Q: The target is a bacterial PIN domain-containing protein: MKIVLDTCALIWWSLDPDKLSQSAKDVCHQMETKKNGLVPSISLWEIAIKIKNKKLDLGVDINKYVASLKKSSVVRIVPIDEDLWLESVKLAWDHRDPVDRVVVALAISHQASIITADREIRNFYSDVIW

The starting design is an antibody Fv: VH: QVQLQESGPGLVKPSETLSLTCTVSGFVSWEDLWHWVRQAPGKGLEWLGVITHLELTRYNTPFTSRLTISVDTSKNQFSLKLSSVTAADTAVYYCARNYDNSFDHWGQGTLVTVSS VL: EIVLTQSPDFQSVTPKEKVTITCRASQSVDDDLHWYQQKPDQSPKLLIKHASELVSGIPSRFSGSGSGTDFTLTINSLEAEDAATYYCQQSEEYPYTFGQGTKLEIK

Here is the predicted structure of the unmutated complex.
């Protein structure tokens, strides 16, 4: 079974695990051994734009951060193809945030759980871990 | 039970690099964070930096240009290098585990003296 | 950077008395504040985590309270072995910071 992380869950898992809920920590423990995490590539865009706009201090160069994620193999950074983009638009969901919509679309396509604290995602998607 | 032990030279000359190693024994988890903290003689505790399970580091602001923290997972060791030292870097250096957002395990500390 | 200010810096106390040490943060740290005991030539020892959670193995005479910016460590019946320096430390944000310390001595 695959596990999708939203942007905040990715940051907390990689840099600040004590900010995760206990349920999220338990799933991350399994993810560390099974290497079954997924992150949509748009999450990296979201991190980069927030750093540029000074709304996020990652504390490390983003290129080093991405390299470390890839080296670990625990999560796979999933490119977003045209099918996934179009599925994200088709969701019967009023929420307009494209990052959140892609996270959900990715999870649906893999029948995956999502680790997220985001209330909009938790209200829409049934298999959320928090 | 986790145990931490610092090792390295106790005397370093000014302008040289201070280098210490912390050896970790016992159970190690991805959610453990590995820190260096120091204490100058007669002074308080000063946080230096942290390394995560992805080998990502974060340093206290005054040390960003001089400090390197690294890990050797094959040996369960993490290391501190502080370049261009002065007498102000004379201190007891501690390695510590941060778990559940607090420093629950500390090494015994090692005194490093910076002197000509 | 969050500055933690402890009070008092030093206190000489009689055994069996109640001791109160305060820690004030320059901005809210929620409950991400922890207390450590350090005896001479020893490593710090975690006493209280998250403002009020007594760590396993620590005597029940130690307690902590507070949230936000104002925190208190209490020793309800001081014993001779409690002579030490006490530090508060915040983990709300990097860089992590410590208070300047409170030294307790036995009269």
């Amino acid at each position: 079974m695959k596990i999708v992380l939203d942007t905040c869950a990715l940051i907390w898992w990689s840099l600040d695990p004590d900010k995760l809920s206990q349920s999220a920590k338990d799933v991350c423990h399994q993810m560390e051994t099974k290497k079954n995490g997924l992150v949509p590539s748009i999450s990296l865009w979201e991190i980069a734009i927030k750093i540029k706009n000074k709304k996020l201090d990652l504390g490390v160069d983003i290129n080093k951060y991405v390299a470390s994620l890839k080296k670990s193999s625990v999560v796979r950074i999933v490119p977003i193809d045209e099918d996934l983009w179009l599925e994200s638009v088709k969701l019967a969901w009023d929420h307009r945030d494209p990052v959140d919509r892609v996270v959900v679309a990715l999870a649906i396509s893999h029948q995956a759980s999502i680790i997220t604290a985001d209330r909009e995602i938790r209200n829409f998607y049934s298999d959320v871990i928090w | 039970q986790v145990q931490l032990q610092e090792s390295g030279p106790g005397l370093v000359k000014p302008s040289e690099t201070l280098s210490l190693t912390c050896t970790v024994s016992g159970f190690v988890s991805w959610e453990d964070l590995w820190h260096w903290v120091r204490q100058a003689p007669g002074k308080g505790l000063e946080w230096l930096g942290v390394i995560t399970h992805l080998e990502l580091t974060r340093y206290n602001t005054p040390f960003t240009s001089r400090l390197t923290i690294s890990v050797d997972t094959s040996k369960n060791q993490f290391s501190l290098k502080l370049s261009s030292v002065t007498a102000a870097d004379t201190a007891v250096y501690y390695c510590a585990r941060n778990y559940d957002n607090s420093f629950d395990h500390w090494g015994q500390g090692t005194l490093v003296t910076v002197s000509s | 950077e969050i500055v933690l200010t402890q009070s008092p810096d030093f206190q000489s106390v009689t055994p069996k008395e109640k001791v109160t040490i305060t820690c004030r943060a320059s901005q809210s740290v929620d409950d991400d504040l922890h207390w450590y005991q350090q005896k001479p030539d020893q490593s710090p020892k975690l006493l209280i985590k998250h403002a009020s959670e007594l760590v396993s193995g620590i005597p029940s005479r130690f307690s902590g309270s507070g949230s936000g910016t104002d925190f208190t460590l209490t020793i309800n019946s001081l014993e001779a072995e409690d002579a030490a320096t006490y530090y508060c430390q915040q983990s709300e944000e990097y860089p992590y910071t410590f208070g300047q310390g409170t030294k307790l001595e036995i009269k």

How does it sit on the target?

A: All structures and outcomes here are computed, and none rests on a binding measurement. Numbering runs sequentially along each chain, with binder residues marked VH or VL.

In CDR-H1, VH Trp30 lies against a helical patch that includes target Trp13, Pro17 and His29. In CDR-H2, VH His53 hydrogen bonds to target Glu32, VH Leu56 rests on target Leu15, Tyr65 and Ser68, and VH Arg58 reaches a target loop at Leu58 and Gly59. CDR-H3 sits beside target Asp18.

Q: What happens with VH R58Y and VH N101S together?

A: They give a predicted gain, and this variant becomes the parent. The arginine's hydrogen bond to the target Leu58 backbone gives way to a tyrosine that bonds to target Asp57 and lies along Asp57, Leu58 and Gly59. VH Ser101 keeps the backbone bond to target Asp18 without the asparagine's packing. Elsewhere, new hydrogen bonds reach target Ser14, Lys19 and His29, while a salt bridge to target Lys71 goes. This variant cannot divide the credit between its mutations.

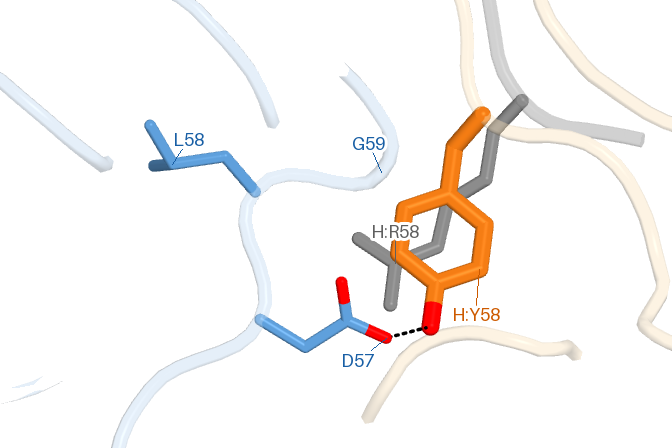
VH R58Y beside target Asp57, Leu58 and Gly59, with the old side chain gray, the new one orange and target residues blue. Only one of the repeated predictions is pictured each time, with dashes for its possible hydrogen bonds; a bond that most other predictions lack is treated as absent in the text.

Q: And VH S101H, in CDR-H3?

A: Predicted affinity falls sharply, so serine stays. Histidine keeps the backbone bond to target Asp18 and adds packing there, so the contacts do not explain the loss. The ring may be too bulky.

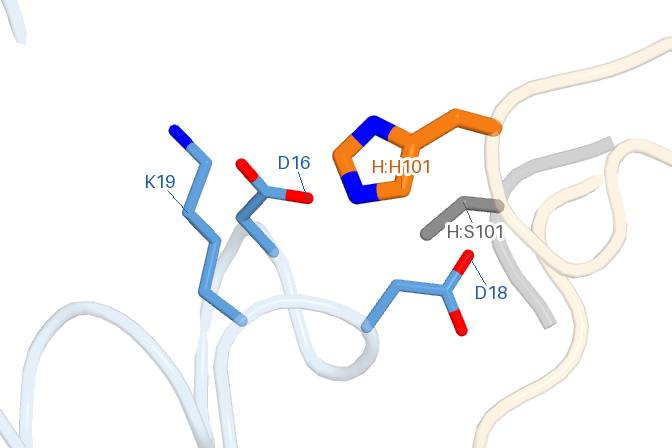
VH S101H with target Asp16, Asp18 and Lys19.

Q: What does VL Y94R do in CDR-L3?

A: It is predicted to be advantageous and is carried forward. Arginine keeps the hydrogen bond to the target Leu15 backbone, though the tyrosine's packing against target Asp16 disappears, as does the bond from VH Trp30 to target His29. A positive charge plausibly suits the acidic Asp16 nearby.

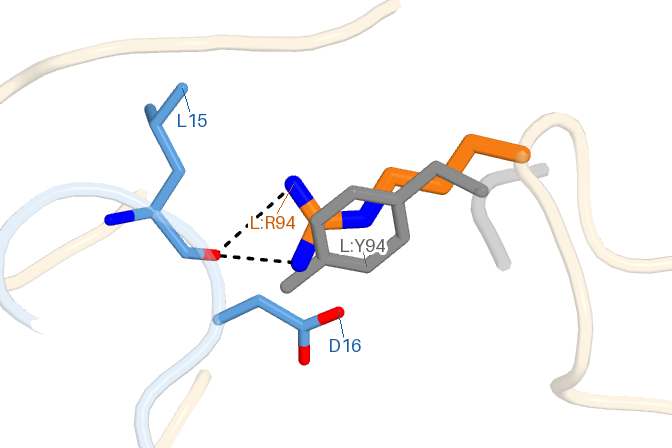
VL Y94R with target Leu15 and Asp16.

Q: How about VH T57P, in CDR-H2?

A: Computed binding goes up, and proline joins the parent. Threonine only grazes the target loop, whereas proline settles against target Val60. VH Trp30 and Glu31 also gain hydrogen bonds to target His29. The nonpolar ring suits a valine neighbor and may steady CDR-H2.

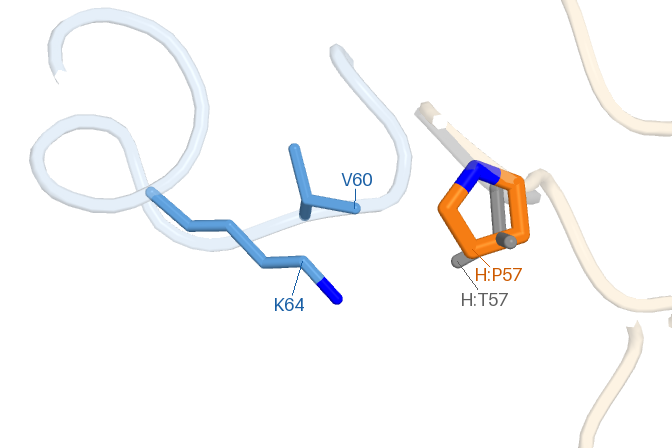
VH T57P near target Val60 and Lys64.

Q: Next door, what comes of VH Y58Q?

A: A predicted loss, so tyrosine remains. Glutamine bonds to the target Leu58 backbone but gives up the bond to target Asp57 and the ring's packing along that loop. A flexible polar group seems insufficient here.

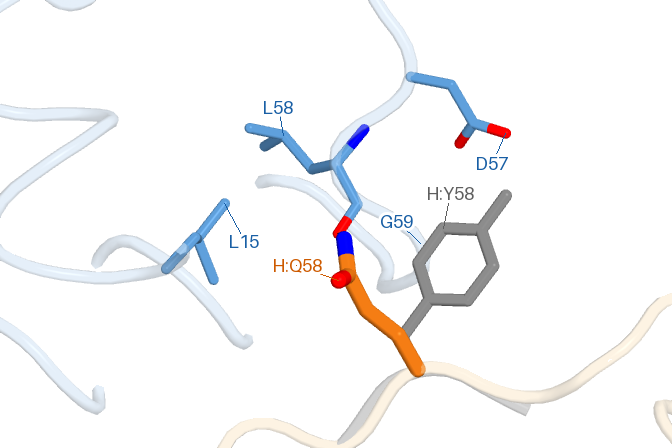
VH Y58Q with target Leu15, Asp57, Leu58 and Gly59.

Q: And VH Y58F?

A: It is predicted to be harmful and is dropped. Phenylalanine covers the same loop residues but cannot hydrogen bond to target Asp57. Since only the hydroxyl is removed, that bond probably contributes.

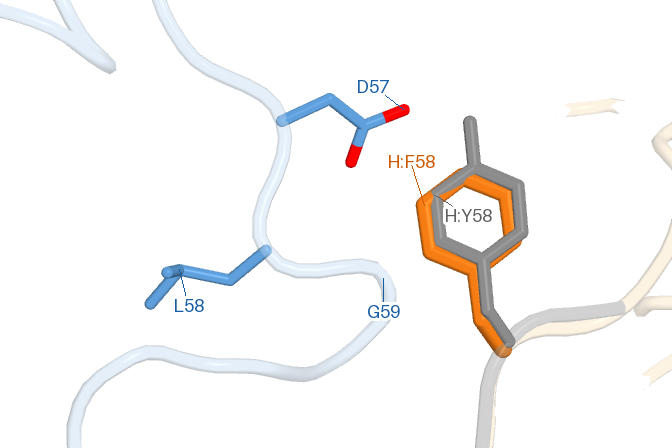
VH Y58F beside target Asp57, Leu58 and Gly59.

Q: What about pairing VH S29M in CDR-H1 with VH Y99W in CDR-H3?

A: Computed binding goes down, and neither is kept. Before and after, VH position 29 hardly reaches target His29, and VH position 99 only skims target Asp18. The larger side chains add no firm contact, but neither the cause of the loss nor the mutation responsible is evident.

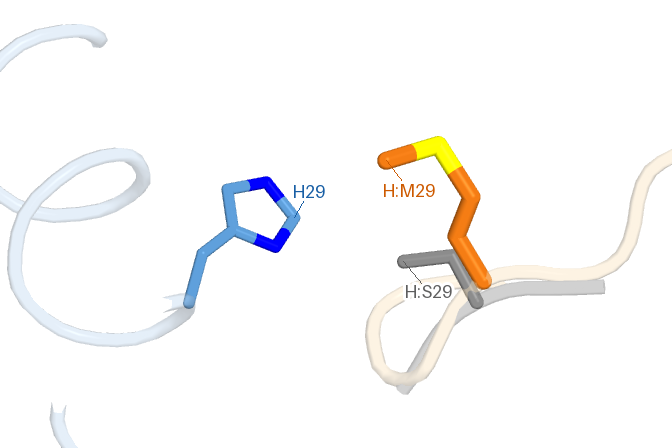
VH S29M near target His29.

Q: How does VH Y58R, which restores the starting residue, compare?

A: It is predicted to be severely damaging, so the parent stands. Arginine bonds to the target Leu15 backbone and touches target Leu15 and Gly59, abandoning Asp57 and Leu58. Its charge apparently cannot replace the ring and hydroxyl, which suggests that tyrosine matters in the first variant too.

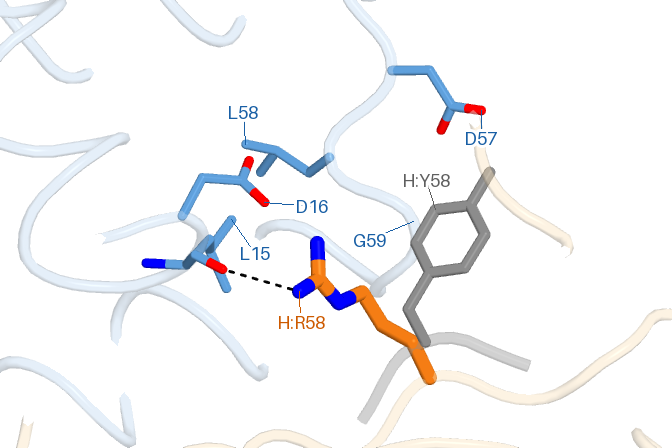
VH Y58R with target Leu15, Asp16, Asp57, Leu58 and Gly59.

Q: What is the effect of VH H53V, also in CDR-H2?

A: A large predicted loss, and histidine is retained. Its ring lies against target Trp13 and hydrogen bonds to target Glu32, while the short, nonpolar valine holds no lasting contact. Neighboring VH Thr52 also loses hold of target Ser14 and Leu15. New contacts elsewhere, with target Ser14 and Lys19, apparently cannot compensate.

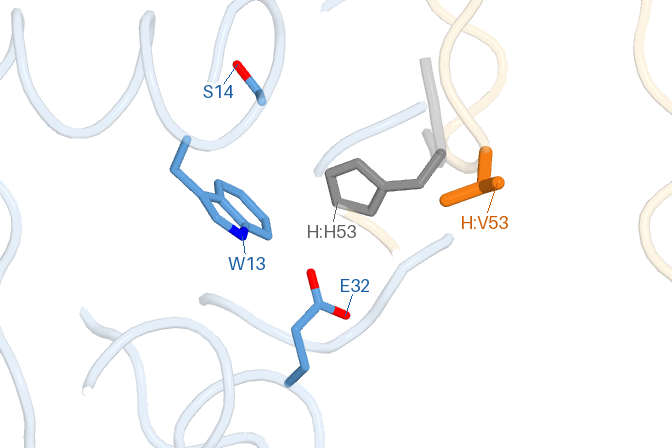
VH H53V with target Trp13, Ser14 and Glu32.

Q: And VH N98Q, in CDR-H3?

A: Predicted affinity rises, making this the new parent. Asparagine scarcely meets target Asp18, but glutamine hydrogen bonds to it, probably because the extra methylene brings the amide within reach. VL Glu92 also gains a backbone bond to target Lys19, while VH Glu31 loses its bond to target His29.

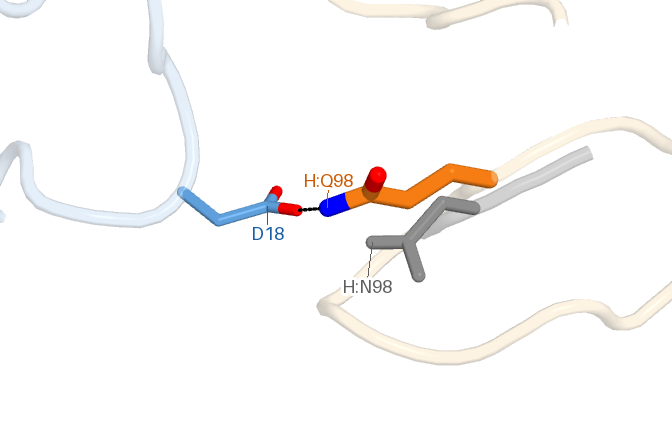
VH N98Q beside target Asp18.

Q: What follows from VH L56I with VL D32E?

A: The pair is predicted to be tolerated, with no clear change, and is not carried forward. Isoleucine keeps the leucine's contacts with target Leu15, Tyr65 and Ser68 and adds Val60. In CDR-L1, either acid only brushes target Lys19. Both swaps preserve the chemistry, which may explain the level result.

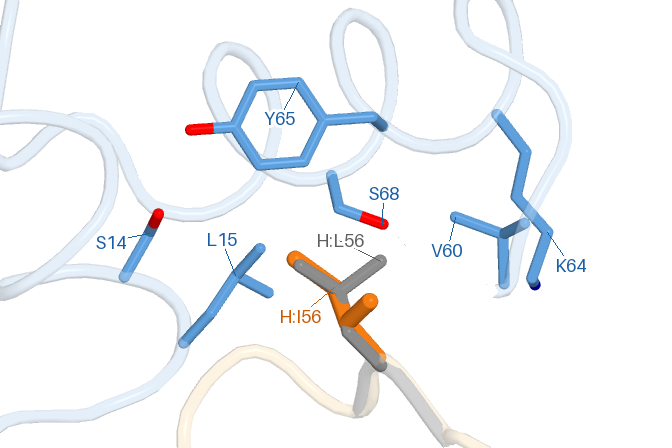
VH L56I among target Ser14, Leu15, Val60, Lys64, Tyr65 and Ser68.

Q: How does VH T52Y fare in CDR-H2?

A: It is predicted to be damaging, so threonine stays. Tyrosine still touches target Leu15, but its hydrogen bond goes to the backbone of Leu15 instead of Ser14. VL Arg94 turns to the target Asp57 backbone, losing its Leu15 bond and the salt bridge it makes with target Asp16 in the parent. VL Glu92 lets go of target Lys19 too. The large ring may be displacing CDR-L3.

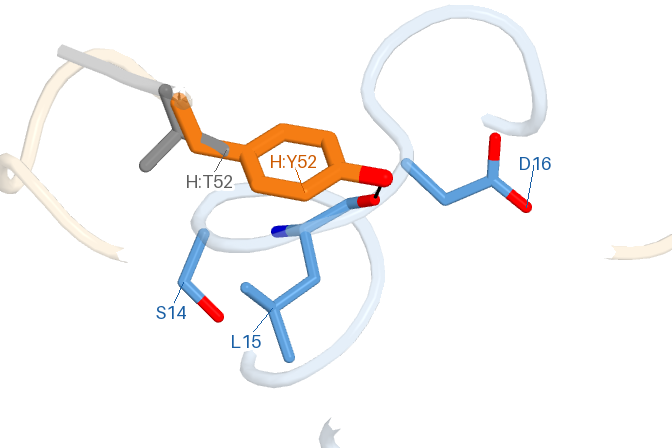
VH T52Y with target Ser14, Leu15 and Asp16.

Q: And VH T52G combined with VL S91D?

A: Computed binding is about unchanged, and the parent is kept. Glycine loses the threonine's contacts, while VL Asp91 makes a backbone bond to target Lys19, which the serine hardly touches. VH His53 trades its bond to target Glu32 for one to the Trp13 backbone, and VH Pro57 and Gln98 lose their contacts. Gains and losses may cancel, but the individual effects cannot be separated.

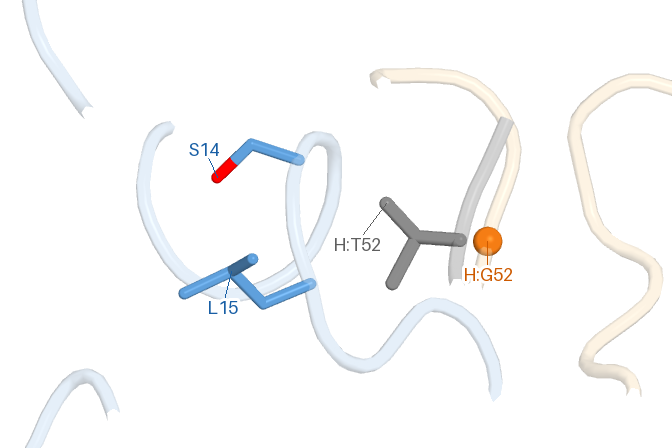
VH T52G near target Ser14 and Leu15.

Q: What does VH E31W do in CDR-H1?

A: Predicted affinity falls, and glutamate remains. Tryptophan keeps the contact with target Pro17, spreads over target Lys25, Cys28 and His29, and bonds to His29. However, VH Trp30 comes away from target Trp13, Pro17 and Leu20. The two rings appear to compete for one patch, at the cost of hydrophobic packing.

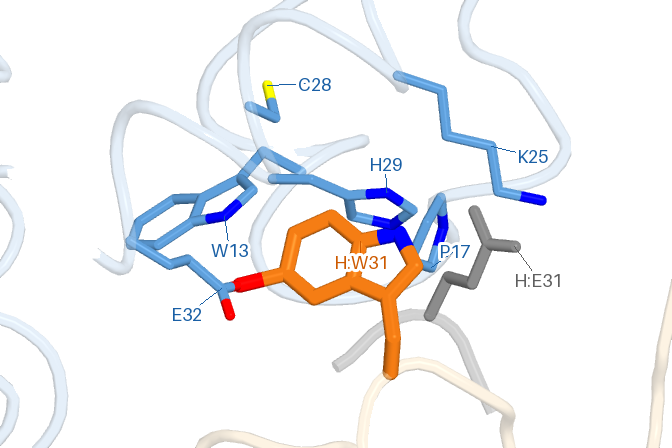
VH E31W with target Trp13, Pro17, Lys25, Cys28, His29 and Glu32.

Q: What about VL R94A?

A: It is predicted to be harmful, so arginine is kept. Alanine makes neither the hydrogen bond to the target Leu15 backbone nor the salt bridge with target Asp16. With tyrosine also ranking below arginine, both reach and positive charge seem useful here.

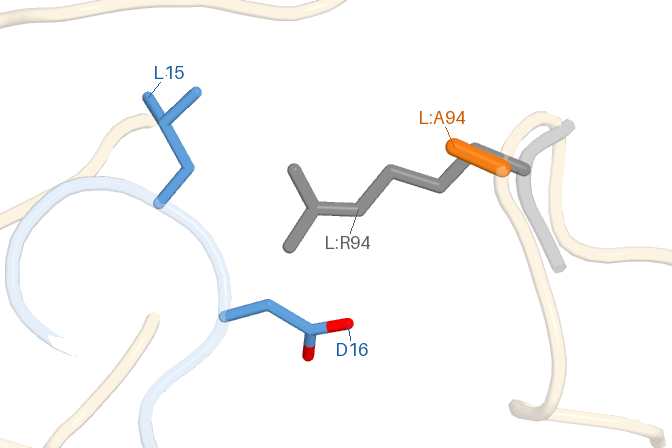
VL R94A beside target Leu15 and Asp16.

Q: And VH D100N, in CDR-H3?

A: It is predicted to be harmless but brings no clear gain, so it is left out. Aspartate has only glancing contact with target Asp18, whereas asparagine makes a backbone bond to it and a hydrogen bond to target Lys25. Such bonds may add little where water competes for the same partners.

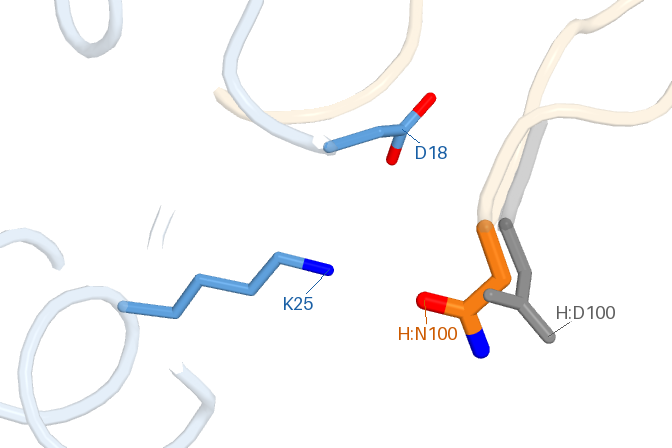
VH D100N with target Asp18 and Lys25.

Q: Which design comes out best overall?

A: The variant carrying VH T57P, R58Y, N98Q and N101S with VL Y94R, a large predicted gain over the start, with a confidently modelled interface. Its sequence is: VH: QVQLQESGPGLVKPSETLSLTCTVSGFVSWEDLWHWVRQAPGKGLEWLGVITHLELPYYNTPFTSRLTISVDTSKNQFSLKLSSVTAADTAVYYCARQYDSSFDHWGQGTLVTVSS VL: EIVLTQSPDFQSVTPKEKVTITCRASQSVDDDLHWYQQKPDQSPKLLIKHASELVSGIPSRFSGSGSGTDFTLTINSLEAEDAATYYCQQSEERPYTFGQGTKLEIK

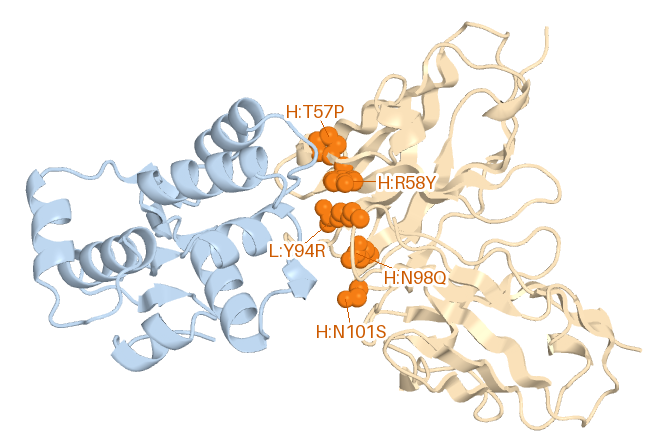
The whole final complex, with the target pale blue, the binder pale orange and side chains that differ from the start as orange spheres.

Q: What does this target want from a binder?

A: The predictions favor rings that both pack and hydrogen bond in CDR-H2: VH His53 against target Trp13 and Glu32, and VH Tyr58 along the loop at target Asp57. Beside them, they favor proline at VH 57 against target Val60. VH Trp30, Leu54 and Leu56 supply hydrophobic packing in the models, although no variant isolates their contributions.

Around target Asp16 and Asp18, the preferred side chains are a long, positive arginine at VL 94, an amide with glutamine's reach at VH 98 and a small serine at VH 101.

The predictions argue against removing the ring or hydroxyl at VH 58, putting valine at VH 53 or shortening VL 94 to alanine. They also disfavor bulky rings at VH 31, 52 and 101, even where these make new contacts, so a mutation is best judged together with what its neighbors lose.